User: The target is a putative membrane protein from the Rhizobium/Agrobacterium group, possibly just one domain of it: MFEIASSRLAIQRGDEATRAFAQQMVTDHQKTTDELKGLHASGKVKTPLPATMTPYQQSMLDKLNGLQGADFSTQYHADQESVHEDAVDLFKRYGDEGDNADLKAWAAVTRPALEHHLQMAKDLNK

The starting binder is a nanobody: DVQLVESGGGLVQAGGSLRVSCAASGRTISDYAMGWFRQAPGKEREFVAAISRTGGSTYYADSVKGRFTISRDSAKNTVYLQMNSLKPEDTAVYYCAAAVGGAANPKSLERLYDYWGQGTQVTVSS

Backbone model:
Amino acid sequence: MFEIASSRLAIQRGDEATRAFAQQMVTDHQKTTDELKGLHASGKVKTPLPATMTPYQQSMLDKLNGLQGADFSTQYHADQESVHEDAVDLFKRYGDEGDNADLKAWAAVTRPALEHHLQMAKDLNK
Amino acid sequence: DVQLVESGGGLVQAGGSLRVSCAASGRTISDYAMGWFRQAPGKEREFVAAISRTGGSTYYADSVKGRFTISRDSAKNTVYLQMNSLKPEDTAVYYCAAAVGGAANPKSLERLYDYWGQGTQVTVSS
Repeated sequence: MFEIASSRLAIQRGDEATRAFAQQMVTDHQKTTDELKGLHASGKVKTPLPATMTPYQQSMLDKLNGLQGADFSTQYHADQESVHEDAVDLFKRYGDEGDNADLKAWAAVTRPALEHHLQMAKDLNK
Repeated sequence: DVQLVESGGGLVQAGGSLRVSCAASGRTISDYAMGWFRQAPGKEREFVAAISRTGGSTYYADSVKGRFTISRDSAKNTVYLQMNSLKPEDTAVYYCAAAVGGAANPKSLERLYDYWGQGTQVTVSS
């Protein structure tokens, strides 16, 4: 939820490079979100999907919402690096040690795209 | 809200070492990127070091690279700055700061840090 919400702000408020990155994030993360919903809807994943952002995620979005110009772009790129580091680590751990075969397979297939996004975020956070 | 209190400052001989601490309360530091800044008399406050929310990335000003080390201890809710090979030019008030979201690159602006301590004086005698 945070990734799509923050990237929609970046499409509105970011510089040209930031908007291009943000559009890619909306497209790709909408796809992965839909895939996960499909796993849940088919009964292959029983764990309830989160309905809302965590308090920390909401605080990051609130901060971005209060920024503009170069400050917005700088903070957005730093946030993207941070959250993608978390996501890559999570998908690696779940793919290696998870207990649901369908979710593990999906995590393994999805991780390369997340790693690419992380590298893009690192390149922009210079 | 997080509250930050620096400690460990003092008088030290050139070439010596000192560790300053930043104890946080109100929130866990695991939610924040943390940084150290310093301000010498008559000068603008300048960046010294930053550490990402998870500790995976650290950043240093060129003037302190190789001499200073930032670290975090989540169990103690504390951030440290180990200062080695101290020079008279390191004399300043050292401030701890916390940022919601990811850590900006080493040239990040102090205006992106959301919470600040009151500072601890470090004096390096020749």

Where does it sit?

Reply: On a mostly helical surface. In CDR1 and CDR2, the nanobody's D31 and R53 meet the target's Y56, and R53 forms a salt bridge with the target's D86. CDR3 supplies the rest, reaching target residues that include S59, M60, K63, L67, D71, T74, Q75 and D79. Numbering is sequential along each chain, with no antibody scheme. Every structure and outcome here is a prediction, and none rests on a binding measurement.

User: One candidate combines A99N, V100I, A104G and P106V in CDR3. How does it compare with the start?

Reply: Initially, V100 lies against the target's S59, M60 and K63. A99 grazes K63, A104 grazes T74, A78 and N125, and P106 has no lasting contact. The combination is favored by the calculation and becomes the current lead. N99 hydrogen-bonds to the target's K63 and Q75, I100 extends to Y56, and V106 rests against T74 and Q75, while G104 stays marginal. The binder's G101 loses its backbone bond to Y56. Added packing and polar contacts probably outweigh that loss, but no single edit can take the credit.

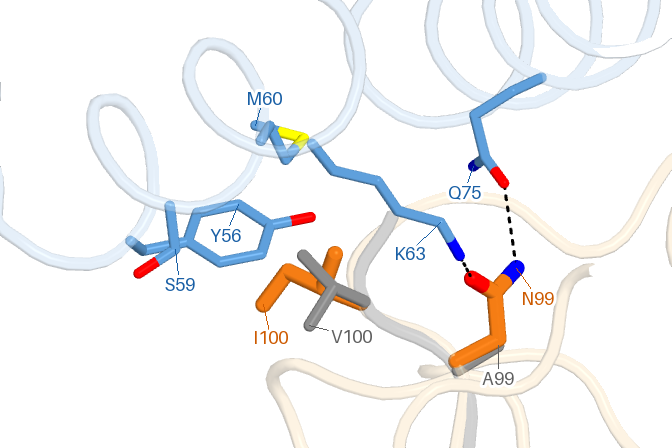
V100I and A99N near the target's Y56, M60, K63 and Q75, with old side chains gray, new ones orange and target residues blue. Only one of the repeated predictions is pictured each time, with dashes for its possible hydrogen bonds; the text follows the consensus of the predictions, so the two can differ.

User: What about L112K in CDR3?

Reply: L112 nestles against the target's L67, D71 and T74, and its backbone bonds to K63. With lysine, predicted affinity falls sharply, and the complex cannot be modelled reliably. Likely a charge is a poor substitute for leucine's nonpolar packing, especially near the target's positive K63.

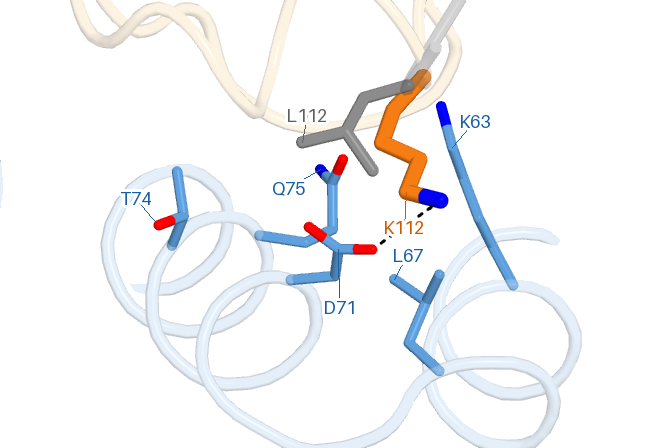
L112K beside the target's K63, L67, D71 and T74.

User: N99 hydrogen-bonds to the target's K63 and Q75. What does N99R do?

Reply: It is predicted to be harmful. Arginine keeps the bond to Q75 but brings a positive charge close to K63, so repulsion is a plausible cause. The current lead keeps asparagine.

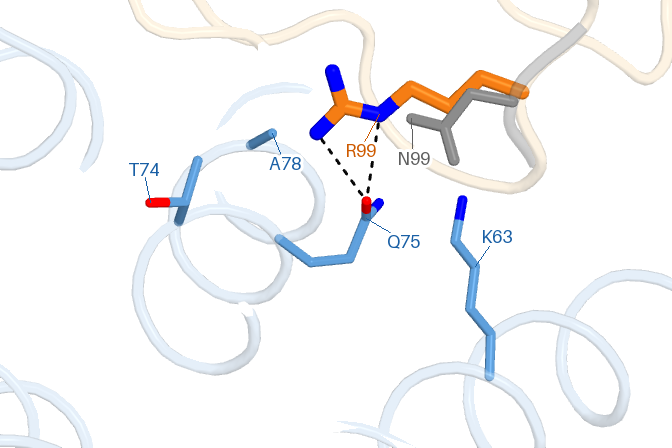
N99R with the target's K63, T74, Q75 and A78.

User: And K107R, where the CDR3 lysine has no consistent partner on the target?

Reply: Predicted affinity rises, and R107 joins the current lead. It hydrogen-bonds to the backbone of the target's N125. Since the charge is unchanged, the gain may come from arginine's reach and extra hydrogen-bond donors.

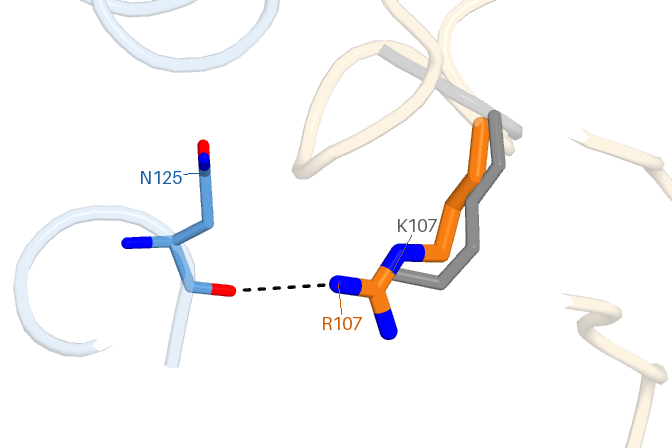
K107R next to the target's N125.

User: In CDR3, the backbone of G102 bonds to the target's D79. How does G102F fare?

Reply: The calculation strongly disfavors it and finds no dependable binding arrangement. Glycine presumably lets the loop lie close to the helix, where a phenyl ring has no room. G102 stays.

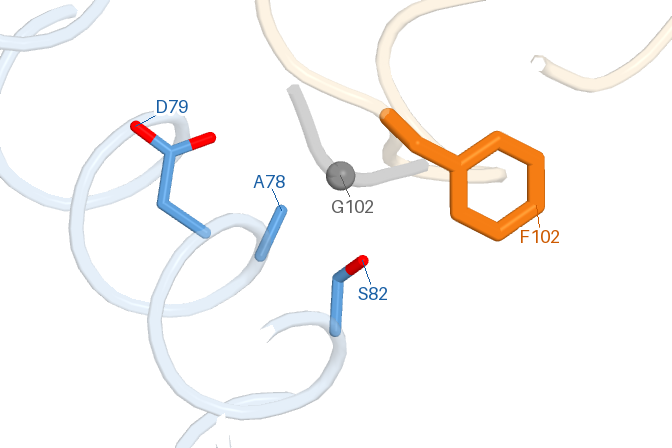
G102F by the target's A78, D79 and S82.

User: What happens with R53T in CDR2?

Reply: In the current lead, R53 lies against the target's Y56, hydrogen-bonds to Y56 and S82, and pairs with D86. Threonine is predicted to destabilize the complex severely, leaving the nanobody's placement uncertain. A short, neutral side chain probably cannot span those partners, and it cannot form the salt bridge. The edit is dropped.

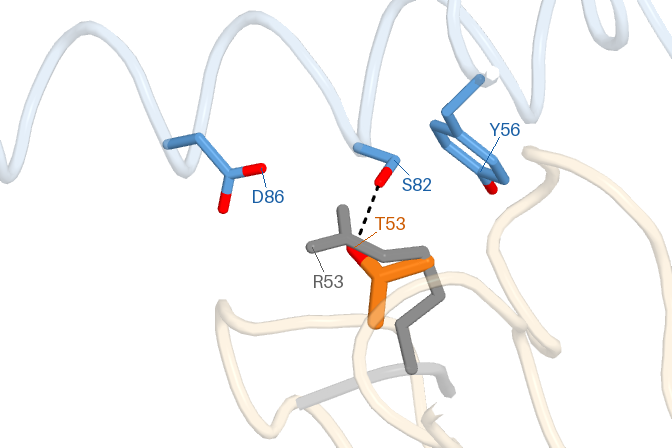
R53T among the target's Y56, S82 and D86.

User: D31, in CDR1, rests against the target's Y56. What about D31W?

Reply: This edit is predicted to stabilize the complex and is carried forward. W31 covers the target's P55 as well as Y56, and elsewhere the binder's D114 settles against K63. A broad aromatic side chain likely suits the exposed proline and tyrosine rings better than a small acid does.

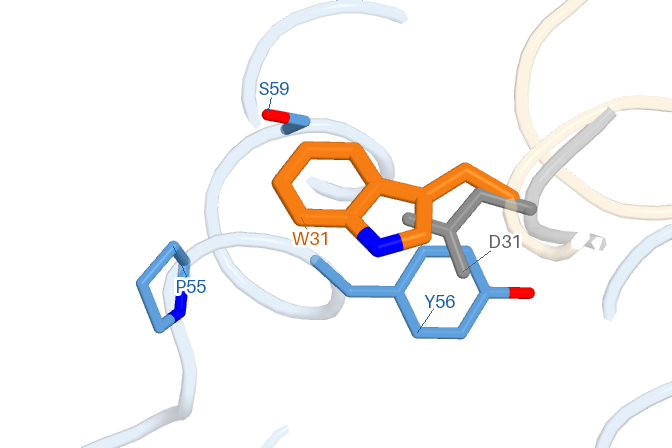
D31W with the target's P55, Y56 and S59.

User: Suppose R53S, G102R, N105G and V106G come together.

Reply: Beforehand, R53 engages the target's Y56, S82 and D86, G102 bonds to D79, N105 touches N125 and bonds to its backbone, and V106 meets T74 and Q75. Predicted affinity falls steeply, with no trustworthy model of the complex, so the current lead stands. Several contacting side chains are cut back while bulk arrives at 102. Any of these changes could contribute.

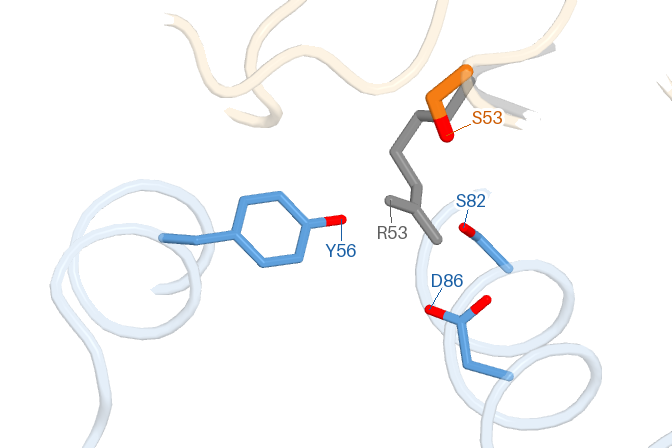
R53S near the target's Y56, S82 and D86, with the variant laid onto the earlier design's pose.

User: How about N99D, G102D, G104E and R111D, all in CDR3?

Reply: N99 bonds to the target's K63 and Q75, G102 bonds to D79, G104 brushes A78 and N125, and R111 forms a salt bridge with D71. The set is predicted to be very harmful and is discarded. No convincing pose emerges, but putting acids near the target's D71 and D79 probably causes repulsion. The individual effects cannot be separated here.

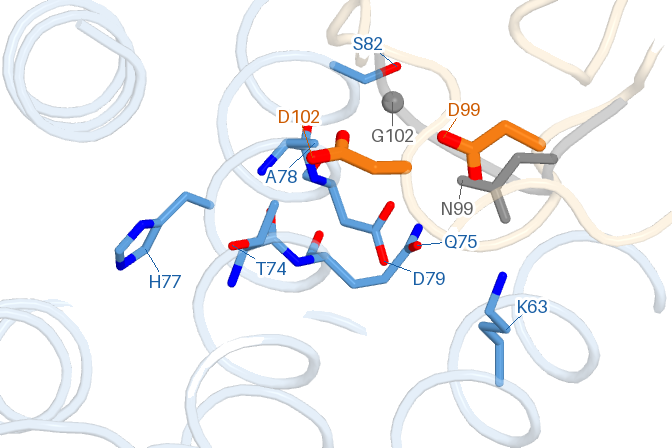
G102D and N99D near the target's K63, Q75, A78 and D79, with the variant overlaid on the earlier design's pose.

User: G56, in the nanobody's CDR2, makes no stable contact, and A103 in CDR3 only skims the target's A78. What do G56K and A103M do?

Reply: The pair is predicted to be helpful, and this candidate becomes the current lead. K56 forms a salt bridge with the target's D89, while M103 still only skims A78, and the binder's V106 loses touch with T74. The salt bridge is the more obvious explanation, though neither edit is tested alone.

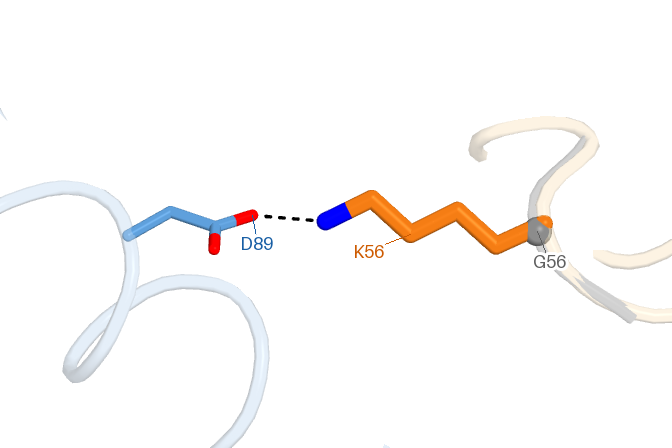
G56K and the target's D89.

User: What if R53K is paired with L112T?

Reply: R53 holds the target's Y56, S82 and D86, and L112 sits against L67, D71 and T74. The calculation heavily disfavors the pair, and neither edit is kept. K53 retains the D86 salt bridge and the contact with Y56, but loses the hydrogen bonds to Y56 and S82. T112 keeps only the backbone bond to K63, and the binder's I100 and V106 lose their hold on Q75. Charge alone may not suffice at 53, but lost packing at 112 could also account for the result.

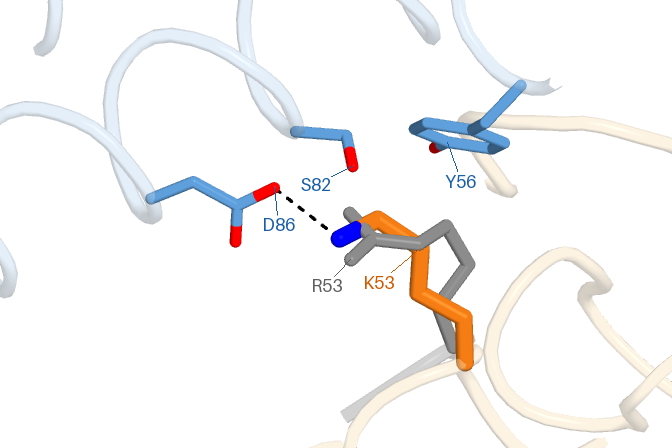
R53K beside the target's Y56, S82 and D86.

User: Take N99D alone, replacing the amide that bonds to the target's K63 and Q75.

Reply: Predicted affinity falls a long way, so N99 remains. D99 does form a salt bridge with K63, but the bond to Q75 disappears. Perhaps a charge is costly to bury here, whereas a neutral amide can both donate and accept hydrogen bonds. That would fit arginine's poorer showing too.

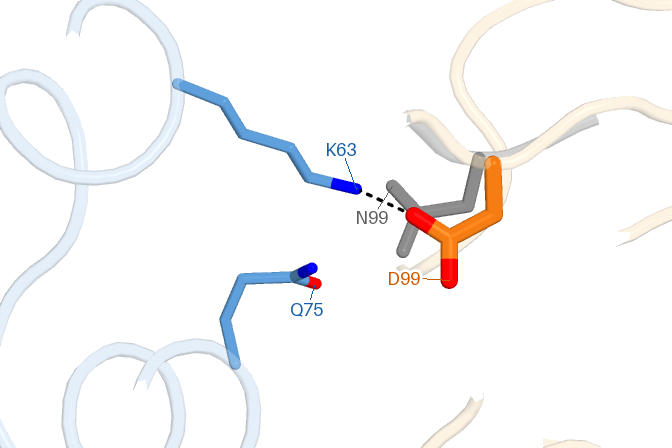
N99D with the target's K63 and Q75.

User: Another candidate carries R53P, G101R, L109W and R111Y. What is the prediction?

Reply: R53 and R111 form salt bridges with the target's D86 and D71, respectively. G101 lightly contacts Y56, M60 and D79, and L109 grazes T74. These edits are predicted to destabilize the complex greatly and are set aside. With no reliable structure, the cause is uncertain, but losing those salt bridges and crowding CDR3 are both plausible.

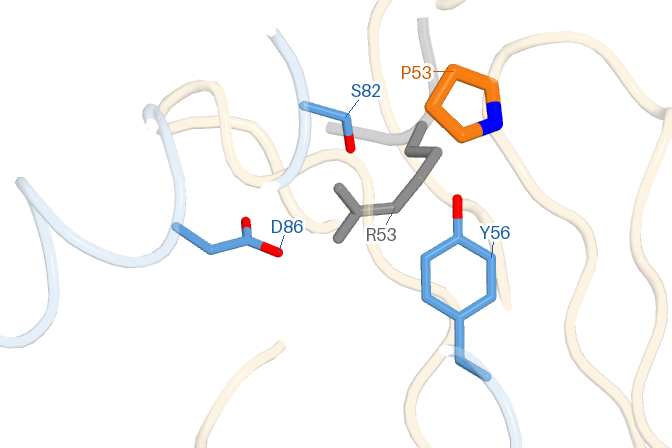
R53P near the target's Y56, S82 and D86.

User: L112 lies against the target's L67, D71 and T74. What does L112V change?

Reply: It is disfavored by the calculation, and leucine stays. V112 keeps the backbone bond to K63 but loses the side-chain packing, and the binder's N105 lets go of N125. Valine is nonpolar but apparently too short to fill the space, a limitation threonine shares.

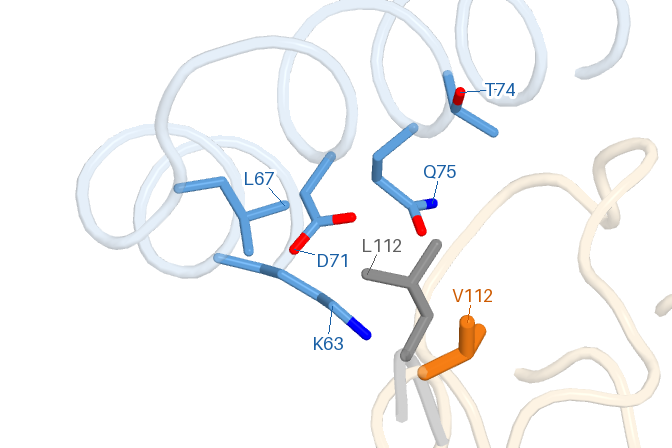
L112V with the target's K63, L67, D71 and T74.

User: And W31D, replacing the tryptophan that covers the target's P55 and Y56?

Reply: The reversal is predicted to be harmful, so W31 is retained. Aspartate still touches Y56 but no longer reaches P55. Agreement in both directions supports the idea that covering this patch matters.

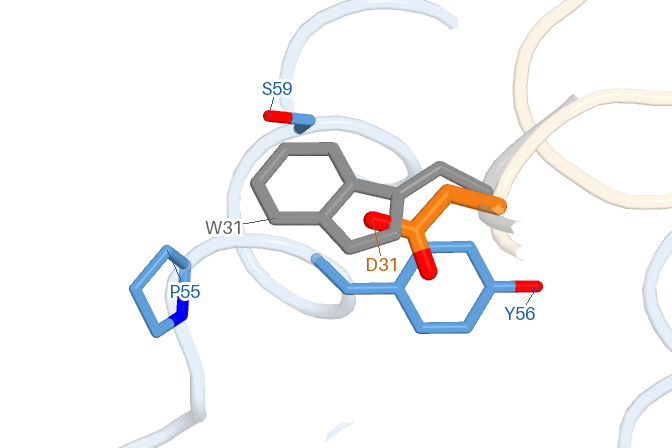
W31D by the target's P55, Y56 and S59.

User: I100 contacts the target's Y56, S59, M60 and K63. How does I100A do?

Reply: Predicted affinity falls substantially, and the current lead is unchanged. Alanine preserves the backbone bond to Q75 but gives up all that packing, suggesting that nonpolar bulk is what this position needs.

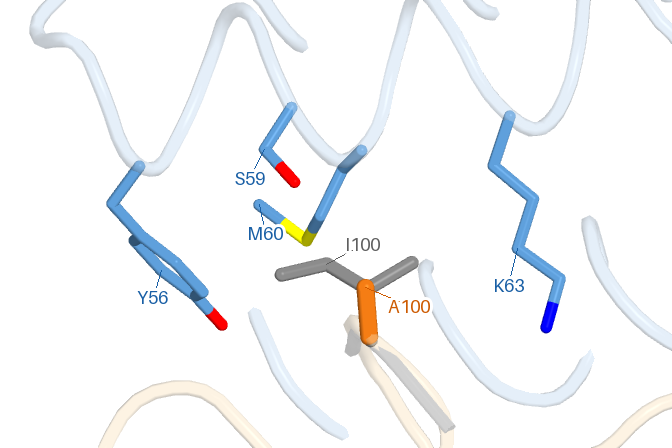
I100A against the target's Y56, S59, M60 and K63.

User: What about G101D with L112F?

Reply: G101 brushes the target's Y56, M60 and D79, while L112 fits against L67, D71 and T74. The pair is strongly disfavored by the calculation and yields no credible complex. Aspartate may be repelled by D79, phenylalanine may be too large for leucine's space, or both. Neither is adopted.

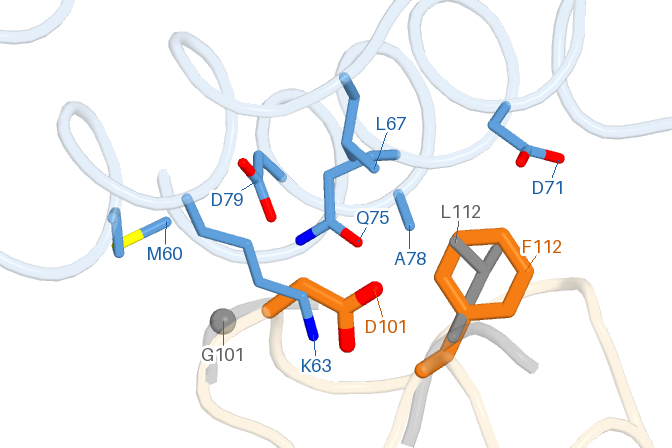
L112F and G101D near the target's M60, K63, L67, D71 and D79.

User: Which design is best overall?

Reply: The one carrying D31W, G56K, A99N, V100I, A103M, A104G, P106V and K107R: DVQLVESGGGLVQAGGSLRVSCAASGRTISWYAMGWFRQAPGKEREFVAAISRTGKSTYYADSVKGRFTISRDSAKNTVYLQMNSLKPEDTAVYYCAANIGGMGNVRSLERLYDYWGQGTQVTVSS

The calculation favors it over the start by a wide margin, though its modelled interface is only moderately confident. R107's bond to N125 is not among the contacts seen in this model, so that explanation remains tentative.

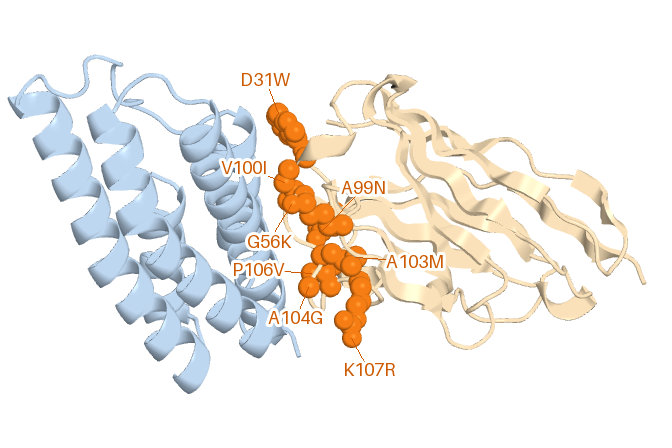
The whole final complex, with the target pale blue, the binder pale orange and side chains that differ from the start as orange spheres.

User: So what does this target want from a binder?

Reply: The predictions favor well-fitted nonpolar side chains: tryptophan at binder position 31 over the target's P55 and Y56, isoleucine at 100 against Y56, S59, M60 and K63, and leucine at 112 against L67, D71 and T74. They also favor a neutral amide at 99, bridging the target's K63 and Q75, and glycine at 102 beside D79.

Around these, the favored design matches the target's charges, with R53 to D86, K56 to D89, R111 to D71 and D114 to K63. Of these, only R53 is tested alone, and its reach and hydrogen bonding appear to matter along with its charge. Arginine is also preferred to lysine at 107.

The predictions argue against shortening 53, 100 or 112, placing a charge at 99 or 112, adding bulk at 102, and, less certainly, facing the target's aspartates with more acids. Even a new salt bridge can come with lower predicted affinity when it displaces a well-suited neutral residue.